Engineer: The target is a ribbon-helix-helix domain-containing protein from Azospirillum, and its site poses a mixed chemical problem: greasy and aromatic side chains lie close to acids and arginines. How does a 90-residue minibinder cover the first kind while accommodating the charges?

The target sequence is: MAGTGGGKEGPILVCRNVKVSGRRTSLRMEPYIWDSLKEICERERLTLNEICTQIDGRRGEANLTASIRVFIVSYYRTAIGNRGFAEDGPSPILRRALDDAVPLED

The starting binder is: MLSPEELIKKALSLLLALAPEFLRRYPDAEESEFKEEFKRFALSNEEYRRVYDEVQERAGDPLLQFQFRSAFRYAFLLAMEIRQAIKAAQ

Backbone model:
């Protein structure tokens, strides 16, 4: 996105369309955030739309992009200490990361 | 030999100590290259290199591999957060 104003804009953001909870939305995030989401999707065998929908259901009024940032941090932090085991539904790592995705207040 | 759990704890401890050092040495690292540069910097540390090599020798342990990669990813994300905070404070 081209910036306006007097200062240098922040990092380069990649914009991608996703379908979240039945609606289309545009997310603008750094490439490393997208890379992290891709890895988590592959590991959890979920699509980007599905993971974003689950995060959206937890965020309430908060910015979805901010919730995604908290989610990926929590995911990897949890994965470090988790031995993991299969169960129906989301993995323990995924469940904890979704619980930790705290809405950010403006 | 260290257990998988001990290897991961040591790897995380070393990476968290190295992240601020990396940011001081490479304050303007390109975002597209940041992950590879941080990995290269960490591997130049002898303690981390030994842990890394031992993990690589255990390629047949997929949980260990995932936990090790996750430790690196977490440290990398933390480094990016610190970098952004430093820039905001200008």
């Amino acid at each position: 996105m081209a910036g306006t104003g007097g200062g240098k804009e922040g990092p380069i953001l990649v914009c991608r369309n996703v379908k979240v909870s039945g609606r289309r939305t545009s997310l603008r995030m750094e490439p490393y955030i997208w890379d992290s989401l891709k890895e988590i999707c592959e590991r959890e065998r979920l699509t980007l739309n599905e993971i974003c929908t689950q995060i959206d259901g937890r965020r309430g009024e908060a910015n979805l992009t901010a919730s995604i940032r908290v989610f990926i941090v929590s995911y990897y932090r949890t994965a470090i200490g988790n031995r993991g085991f299969a169960e129906d539904g989301p993995s323990p790592i995924l469940r904890r990361a979704l619980d930790d995705a705290v809405p950010l207040e403006d | 030999m260290l257990s998988p759990e001990e290897l991961i704890k040591k790897a995380l401890s070393l990476l968290l100590a190295l992240a601020p050092e990396f940011l001081r040495r490479y304050p303007d690292a390109e975002e597209s290259e940041f992950k590879e540069e941080f990995k290269r910097f960490a591997l130049s540390n002898e303690e981390y290199r030994r842990v890394y090599d031992e993990v690589q020798e255990r390629a047949g342990d997929p949980l260990l591999q995932f936990q090790f990669r996750s430790a690196f990813r977490y440290a990398f994300l933390l480094a990016m957060e610190i970098r952004q905070a430093i820039k905001a404070a200008q």

Analyst: Every structure and binding outcome here is computed, not measured. The binder starts mainly with helix 4 against the target's helical surface. Its Y74 and L77 lie against target V73 and Y76, its Q67 hydrogen-bonds to the target backbone, and its R69 and R73 pair with target E39.

Engineer: Following E5D/I8F/R73E, how does the binder compare with the start, our first working design?

Analyst: It is predicted to bind far worse, with no reliable pose. On helix 1, binder E5 has no lasting contact and I8 only grazes target I80. Binder R73, though, pairs with target E39 and rests on Y76. Glutamate there plausibly turns attraction into repulsion, although the mutations cannot be separated.

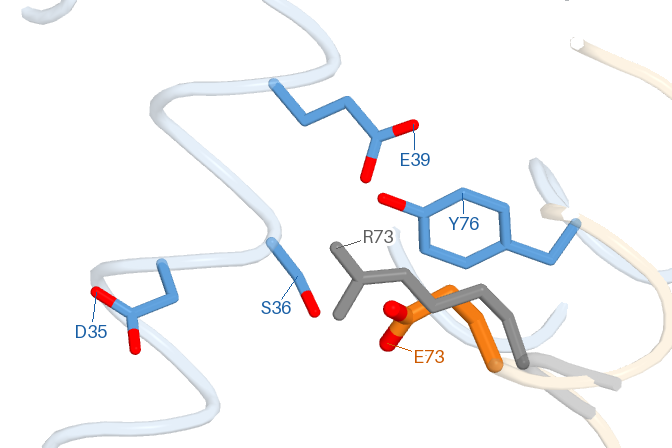
R73E near target S36, E39 and Y76, with the old side chain gray, the new one orange and target residues blue. The close-ups each come from a single predicted structure, whose polar contacts are dashed; the text goes by what most predictions agree on, which may be fewer bonds.

Engineer: True or false: with F66R/Q67N/A71E, the binder no longer binds as well as the working design.

Analyst: True, predicted binding is much weaker, and no dependable pose emerges. All three sit on helix 4. F66 originally lies against target R43, A79 and I93, Q67 bonds to the backbone of target I80 and N82, and A71 touches that same I80. Charging two nonpolar contacts and shortening the amide's reach could each hurt.

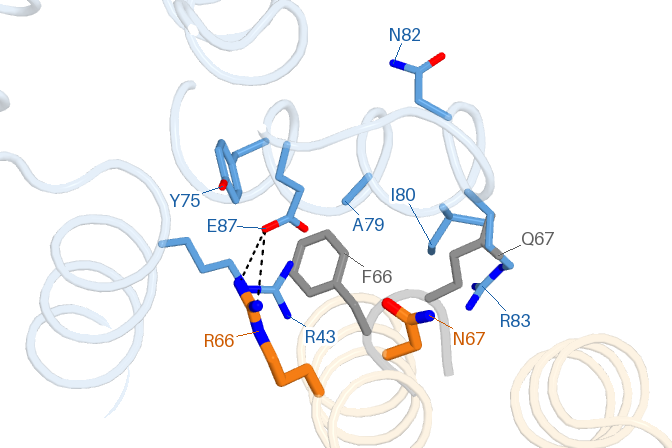
F66R and Q67N near target R43, A79, I80 and N82.

Engineer: Is E5Q/Q67D/R69S harmful or helpful?

Analyst: Harmful, the prediction suggests. Binder Q5 merely brushes target R83. Binder D67 gives up the backbone bonds and leans on target F85, while S69 trades the salt bridge to target E39 for a hydrogen bond. Binder F66 also leaves target A79 and I93. Aspartate cannot donate hydrogen bonds as glutamine does, which may matter.

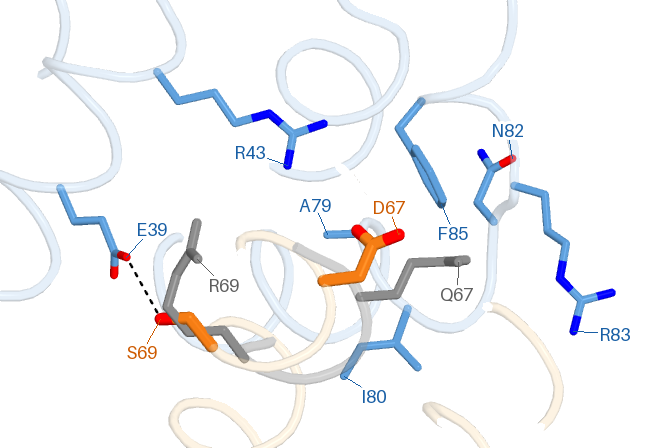
Q67D and R69S near target E39, I80, N82 and F85.

Engineer: Tell me what S70A/E81K does to affinity for the target.

Analyst: It leaves predicted affinity about unchanged, so the start remains the working design. Binder residue 70 shifts its contact from target A79 to Y76, and residue 81 has no consistent partner with either charge. The serine hydroxyl appears dispensable.

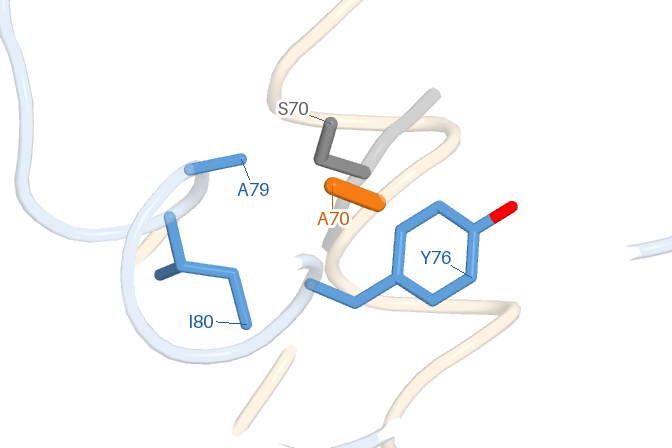
S70A beside target Y76, A79 and I80.

Engineer: After F66Q/R69Y/S70T, how does binding compare?

Analyst: It is modelled as comparable, and the mutations are not kept. Binder Q66 loses the ring's packing and only skims target R43. However, Y69 lies against target E39 and hydrogen-bonds to it, replacing the salt bridge, while T70 bonds to target R43 and contacts Y76, A79 and I80. Those gains may offset the missing phenylalanine.

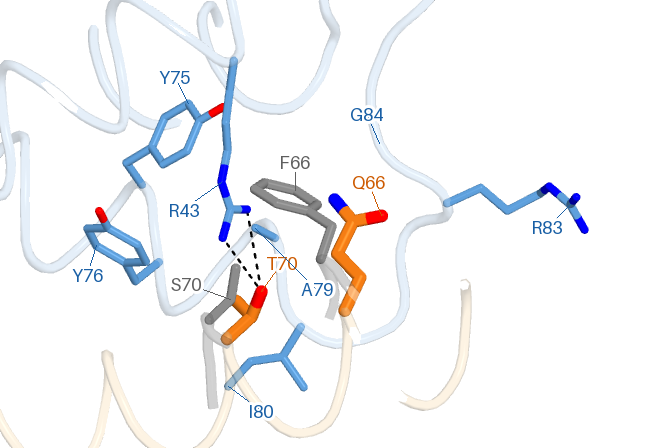
S70T and F66Q near target R43, Y76, A79 and I80.

Engineer: True or false: E5F/M80E/E81Q weakens binding.

Analyst: True, it is expected to bind less well. Binder F5 finds no partner, and Q81 only grazes target Y32, R69 and V73. Binder E80 still lies on target Y32, as methionine does, but a carboxylate probably suits that aromatic ring poorly. A new salt bridge from binder K35 to target D35 does not rescue the design.

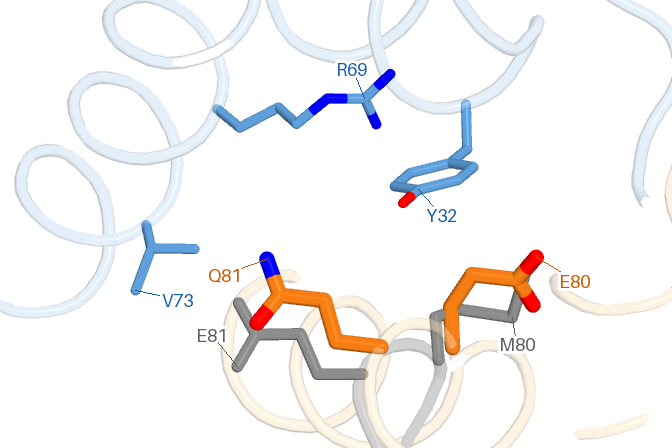
E81Q and M80E near target Y32, R69 and V73.

Engineer: Does Q56K/R73K help or harm?

Analyst: It helps, by the prediction, and becomes the working design. Binder residue 56, on helix 3, has no lasting target contact before or after. K73 keeps arginine's salt bridge to target E39 and its contact with Y76, and adds a hydrogen bond to target S36. Lysine's compact tip may fit there better, though K56 could also contribute.

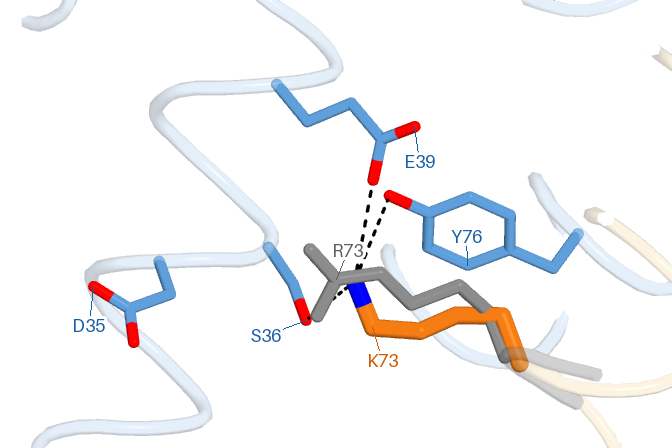
R73K beside target S36, E39 and Y76.

Engineer: Tell me the effect of L63M/L77A on affinity.

Analyst: It lowers predicted affinity sharply. Binder L77 nestles among target Y32, I72, V73 and Y76, whereas alanine scarcely reaches V73. Binder M63 also abandons leucine's contact with target R83 and just brushes R43. Leaving the hydrophobic patch unfilled is a likely cost, though not an isolated one.

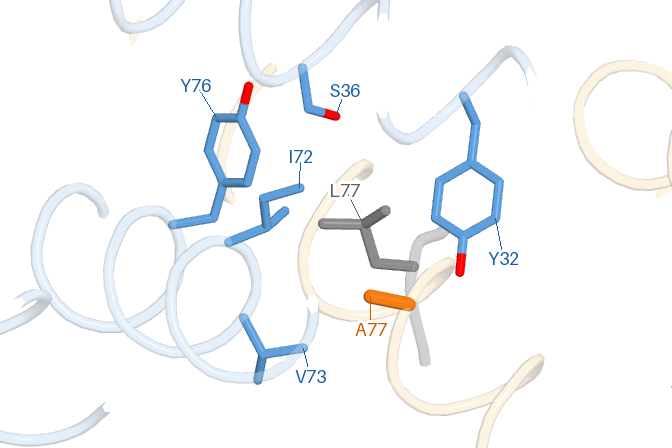
L77A among target Y32, I72, V73 and Y76.

Engineer: Following Y26N/L63A/R69H, how does it compare with the working design?

Analyst: It is predicted to bind better, and all three mutations carry forward. Binder loop residue 26 stays off the target, and A63 keeps the contact with target R83. H69 stacks against target E39 and hydrogen-bonds to it, perhaps serving that acid without crowding a positive charge against target R43. Binder F66 exchanges target I93 for Y75, and S70 gains target Y76. The improvement comes even though binder K73 loses its salt bridge.

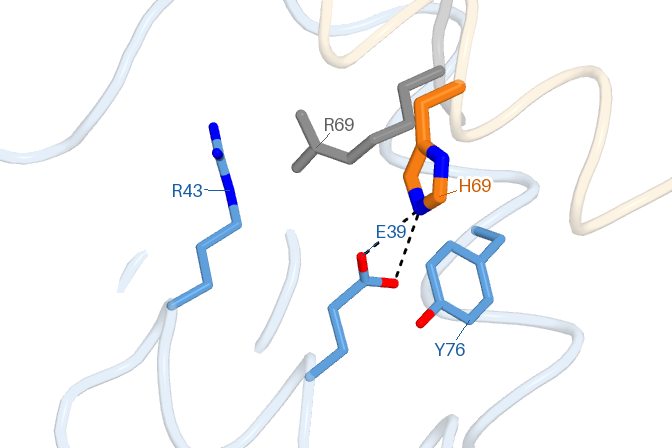
R69H beside target E39, R43 and Y76.

Engineer: True or false: with L12V/F66E, it binds less well than this new working design.

Analyst: True, and the predicted loss is large. Binder V12, on helix 1, still touches target I80. Binder E66 forms a salt bridge with target R43 but surrenders the ring's packing on R43, Y75 and A79. An exposed ion pair may be poor payment for that buried surface.

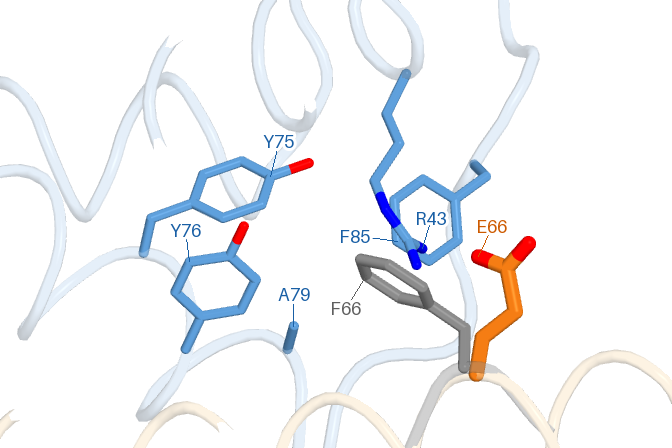
F66E near target R43, Y75 and A79.

Engineer: Is F66L/S70L helpful or harmful?

Analyst: Very harmful, as modelled. Binder L66 leaves the ring's partners for target F85, while L70 adds target I80 to serine's contacts. Binder P4 and A63 lose target R83, and L12 loses target I80. The two leucines may seat helix 4 differently, so staying hydrophobic seems insufficient.

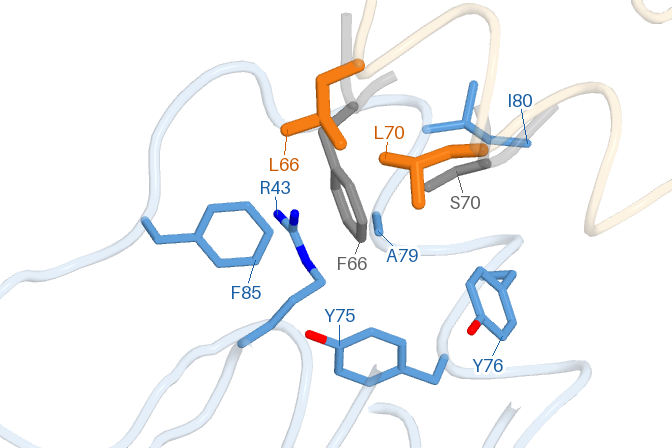
S70L and F66L near target Y76, A79, I80 and F85.

Engineer: What does K39H/E46G/E54A do to affinity?

Analyst: Predicted affinity stays about level, and the working design stands. These binder positions, on helices 2 and 3, have no persistent target contact in either form. Binder P4 slips off target R83 at no evident cost.

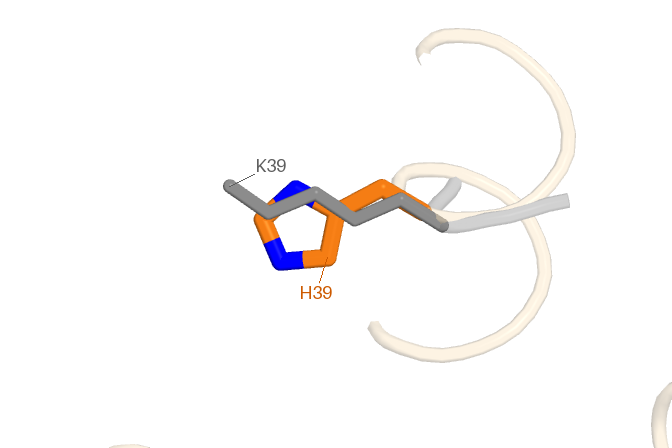
K39H, with no target residue close enough to draw.

Engineer: With I8T/L77V, how does the binder compare?

Analyst: It is predicted to bind comparably and is not adopted. Binder residue 8 still just grazes target I80. V77 retains only target Y32 from leucine's contacts, and binder E81 gains a hydrogen bond to that tyrosine as Q84 loses its bonds to target E30 and Y32. Valine may supply enough nonpolar bulk where alanine does not.

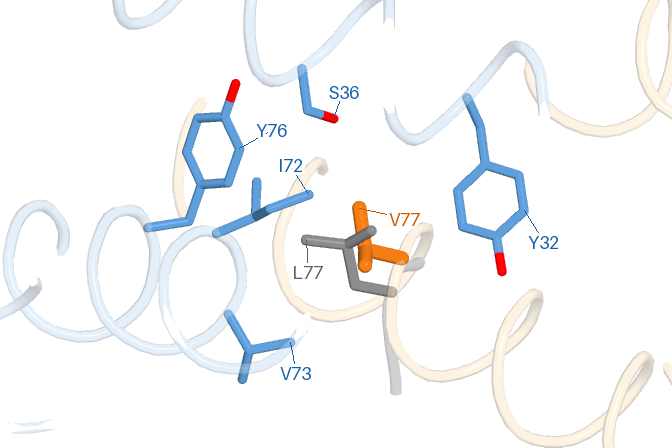
L77V among target Y32, I72, V73 and Y76.

Engineer: True or false: F66M/H69T/L77E costs binding.

Analyst: True, predicted binding falls steeply, and no credible pose remains. The binder gives up the F66 ring and the histidine against target E39, and position 77 now offers an acid to the target's hydrophobic patch. Burying that charge would be expensive, but all three may share the blame.

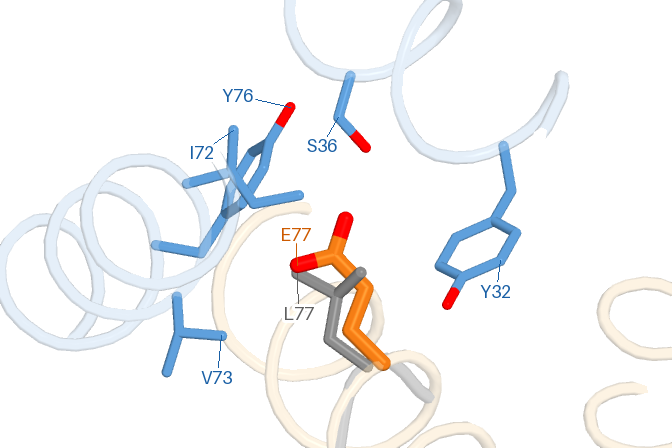
L77E, overlaid on the earlier design's pose, near target Y32, I72, V73 and Y76.

Engineer: Is E31M/Q67L/S70D harmful or helpful?

Analyst: Strongly harmful, the model suggests, and the pose moves. On helix 2, binder M31 leaves target E30 and Y32 and grazes I12. Binder L67 still touches target I80 and R83 but cannot make glutamine's hydrogen bonds to them. Binder D70 pairs with target R43 yet sits near the like-charged E39. The salt bridge from binder D61 to target R83 also disappears.

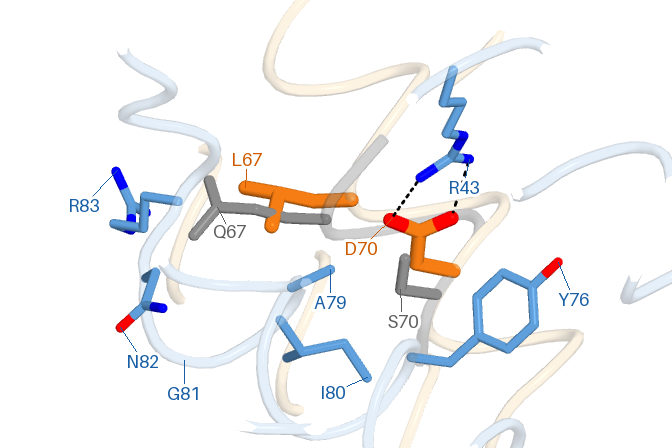
Q67L and S70D near target R43, Y76, I80 and R83.

Engineer: Tell me what A63L/H69Q/Q84L does to affinity.

Analyst: It lowers it, in the prediction. Binder residue 63 touches target R83 either way. Binder Q69 bonds to target R43 instead of E39, and L84 drops the hydrogen bonds to target E30 and Y32. Binder K73 regains its salt bridge, so that pairing alone does not seem to make a design better.

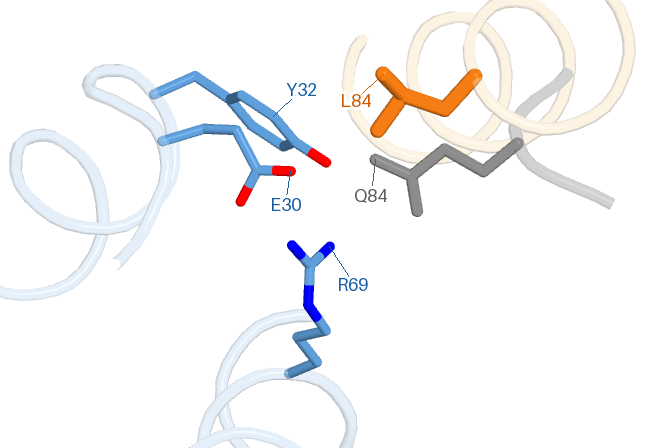
Q84L near target E30, Y32 and R69.

Engineer: Following P4Q/E30K/S70F, how does binding compare?

Analyst: It is computed to be worse. Binder Q4 loses proline's contact with target R83, and binder loop residue 30 stays off the target. F70 spreads across target E39, R43, Y75, Y76 and A79, but binder D61 and Q67 lose their polar links to target R83. The large ring may gain surface at its neighbors' expense.

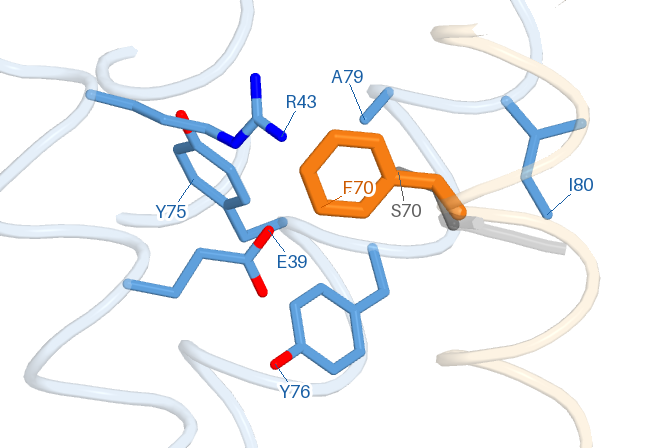
S70F among target E39, R43, Y75, Y76 and A79.

Engineer: True or false: with Q67I/A71F/M80V, the binder no longer matches the working design.

Analyst: True, it is predicted to bind far less well, with no trustworthy pose. Isoleucine cannot reproduce binder Q67's hydrogen bonds, phenylalanine may crowd target I80 where alanine fits, and valine has less reach than methionine toward target Y32. Which matters most is unresolved.

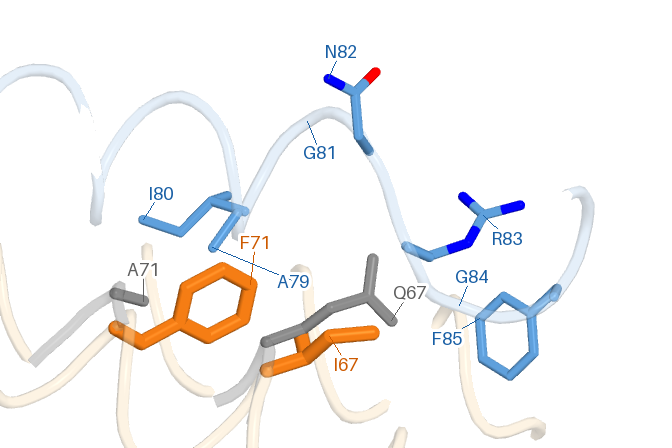
Q67I and A71F near target I80, N82 and R83.

Engineer: Does L2M/Q84H harm or help?

Analyst: Neither, going by the prediction, so it is not kept. Binder residue 2 stays clear of the target. H84 replaces glutamine's hydrogen bonds with glancing contacts to target P11, E30 and Y32, suggesting those bonds are optional.

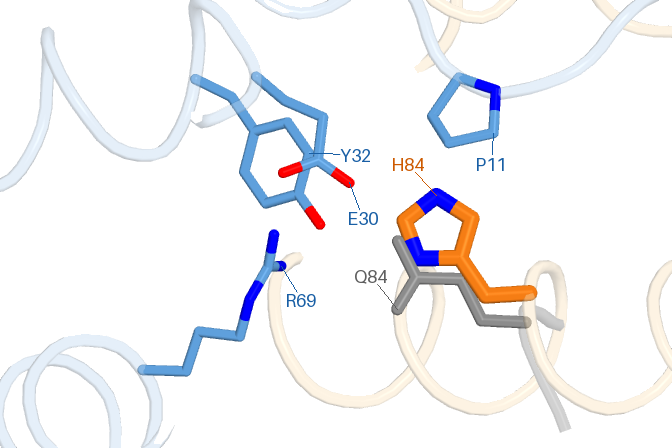
Q84H near target P11, E30 and Y32.

Engineer: Which design is best overall?

Analyst: The one carrying Y26N/Q56K/L63A/R69H/R73K. It is predicted to bind better than the start, with a confidently modelled interface.

Its sequence is: MLSPEELIKKALSLLLALAPEFLRRNPDAEESEFKEEFKRFALSNEEYRRVYDEVKERAGDPALQFQFHSAFKYAFLLAMEIRQAIKAAQ

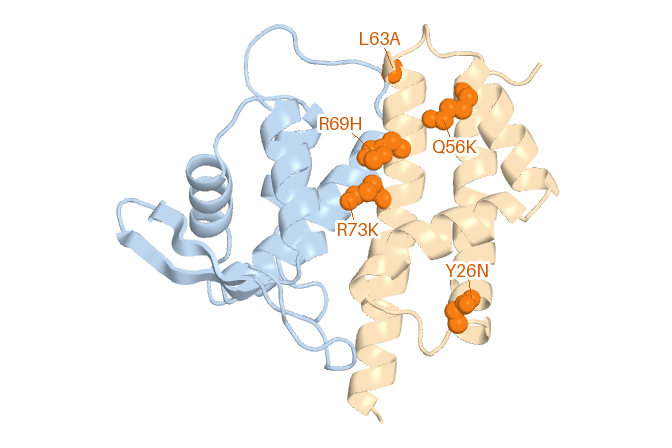
The final complex, with the target pale blue, the binder pale orange and side chains that differ from the start as orange spheres.

Engineer: What does this target want from a binder?

Analyst: The predictions favor a helix with a nonpolar face and well-placed polar partners, though grouped mutations make each assignment an inference. Binder Y74 covers target V73, R77 and I80, but is never varied. Leucine or valine at binder 77 and methionine at 80 suit the patch around target Y32. Phenylalanine is favored at 66, with glutamine tolerated alongside Y69 and T70.

Every design replacing binder Q67 is predicted to lose ground, so an amide reaching the target backbone looks valuable. Near target E39 and S36, the predictions favor histidine at binder 69 and lysine at 73. Small side chains suit the middle of the helix: serine, alanine or threonine at 70, and alanine at 71.

The predictions disfavor designs with acids at binder 66, 67, 70, 71, 73, 77 or 80, bulk at 70 or 71, or alanine at 77. They also disfavor trading a well-seated ring or backbone hydrogen bond for a salt bridge to target R43.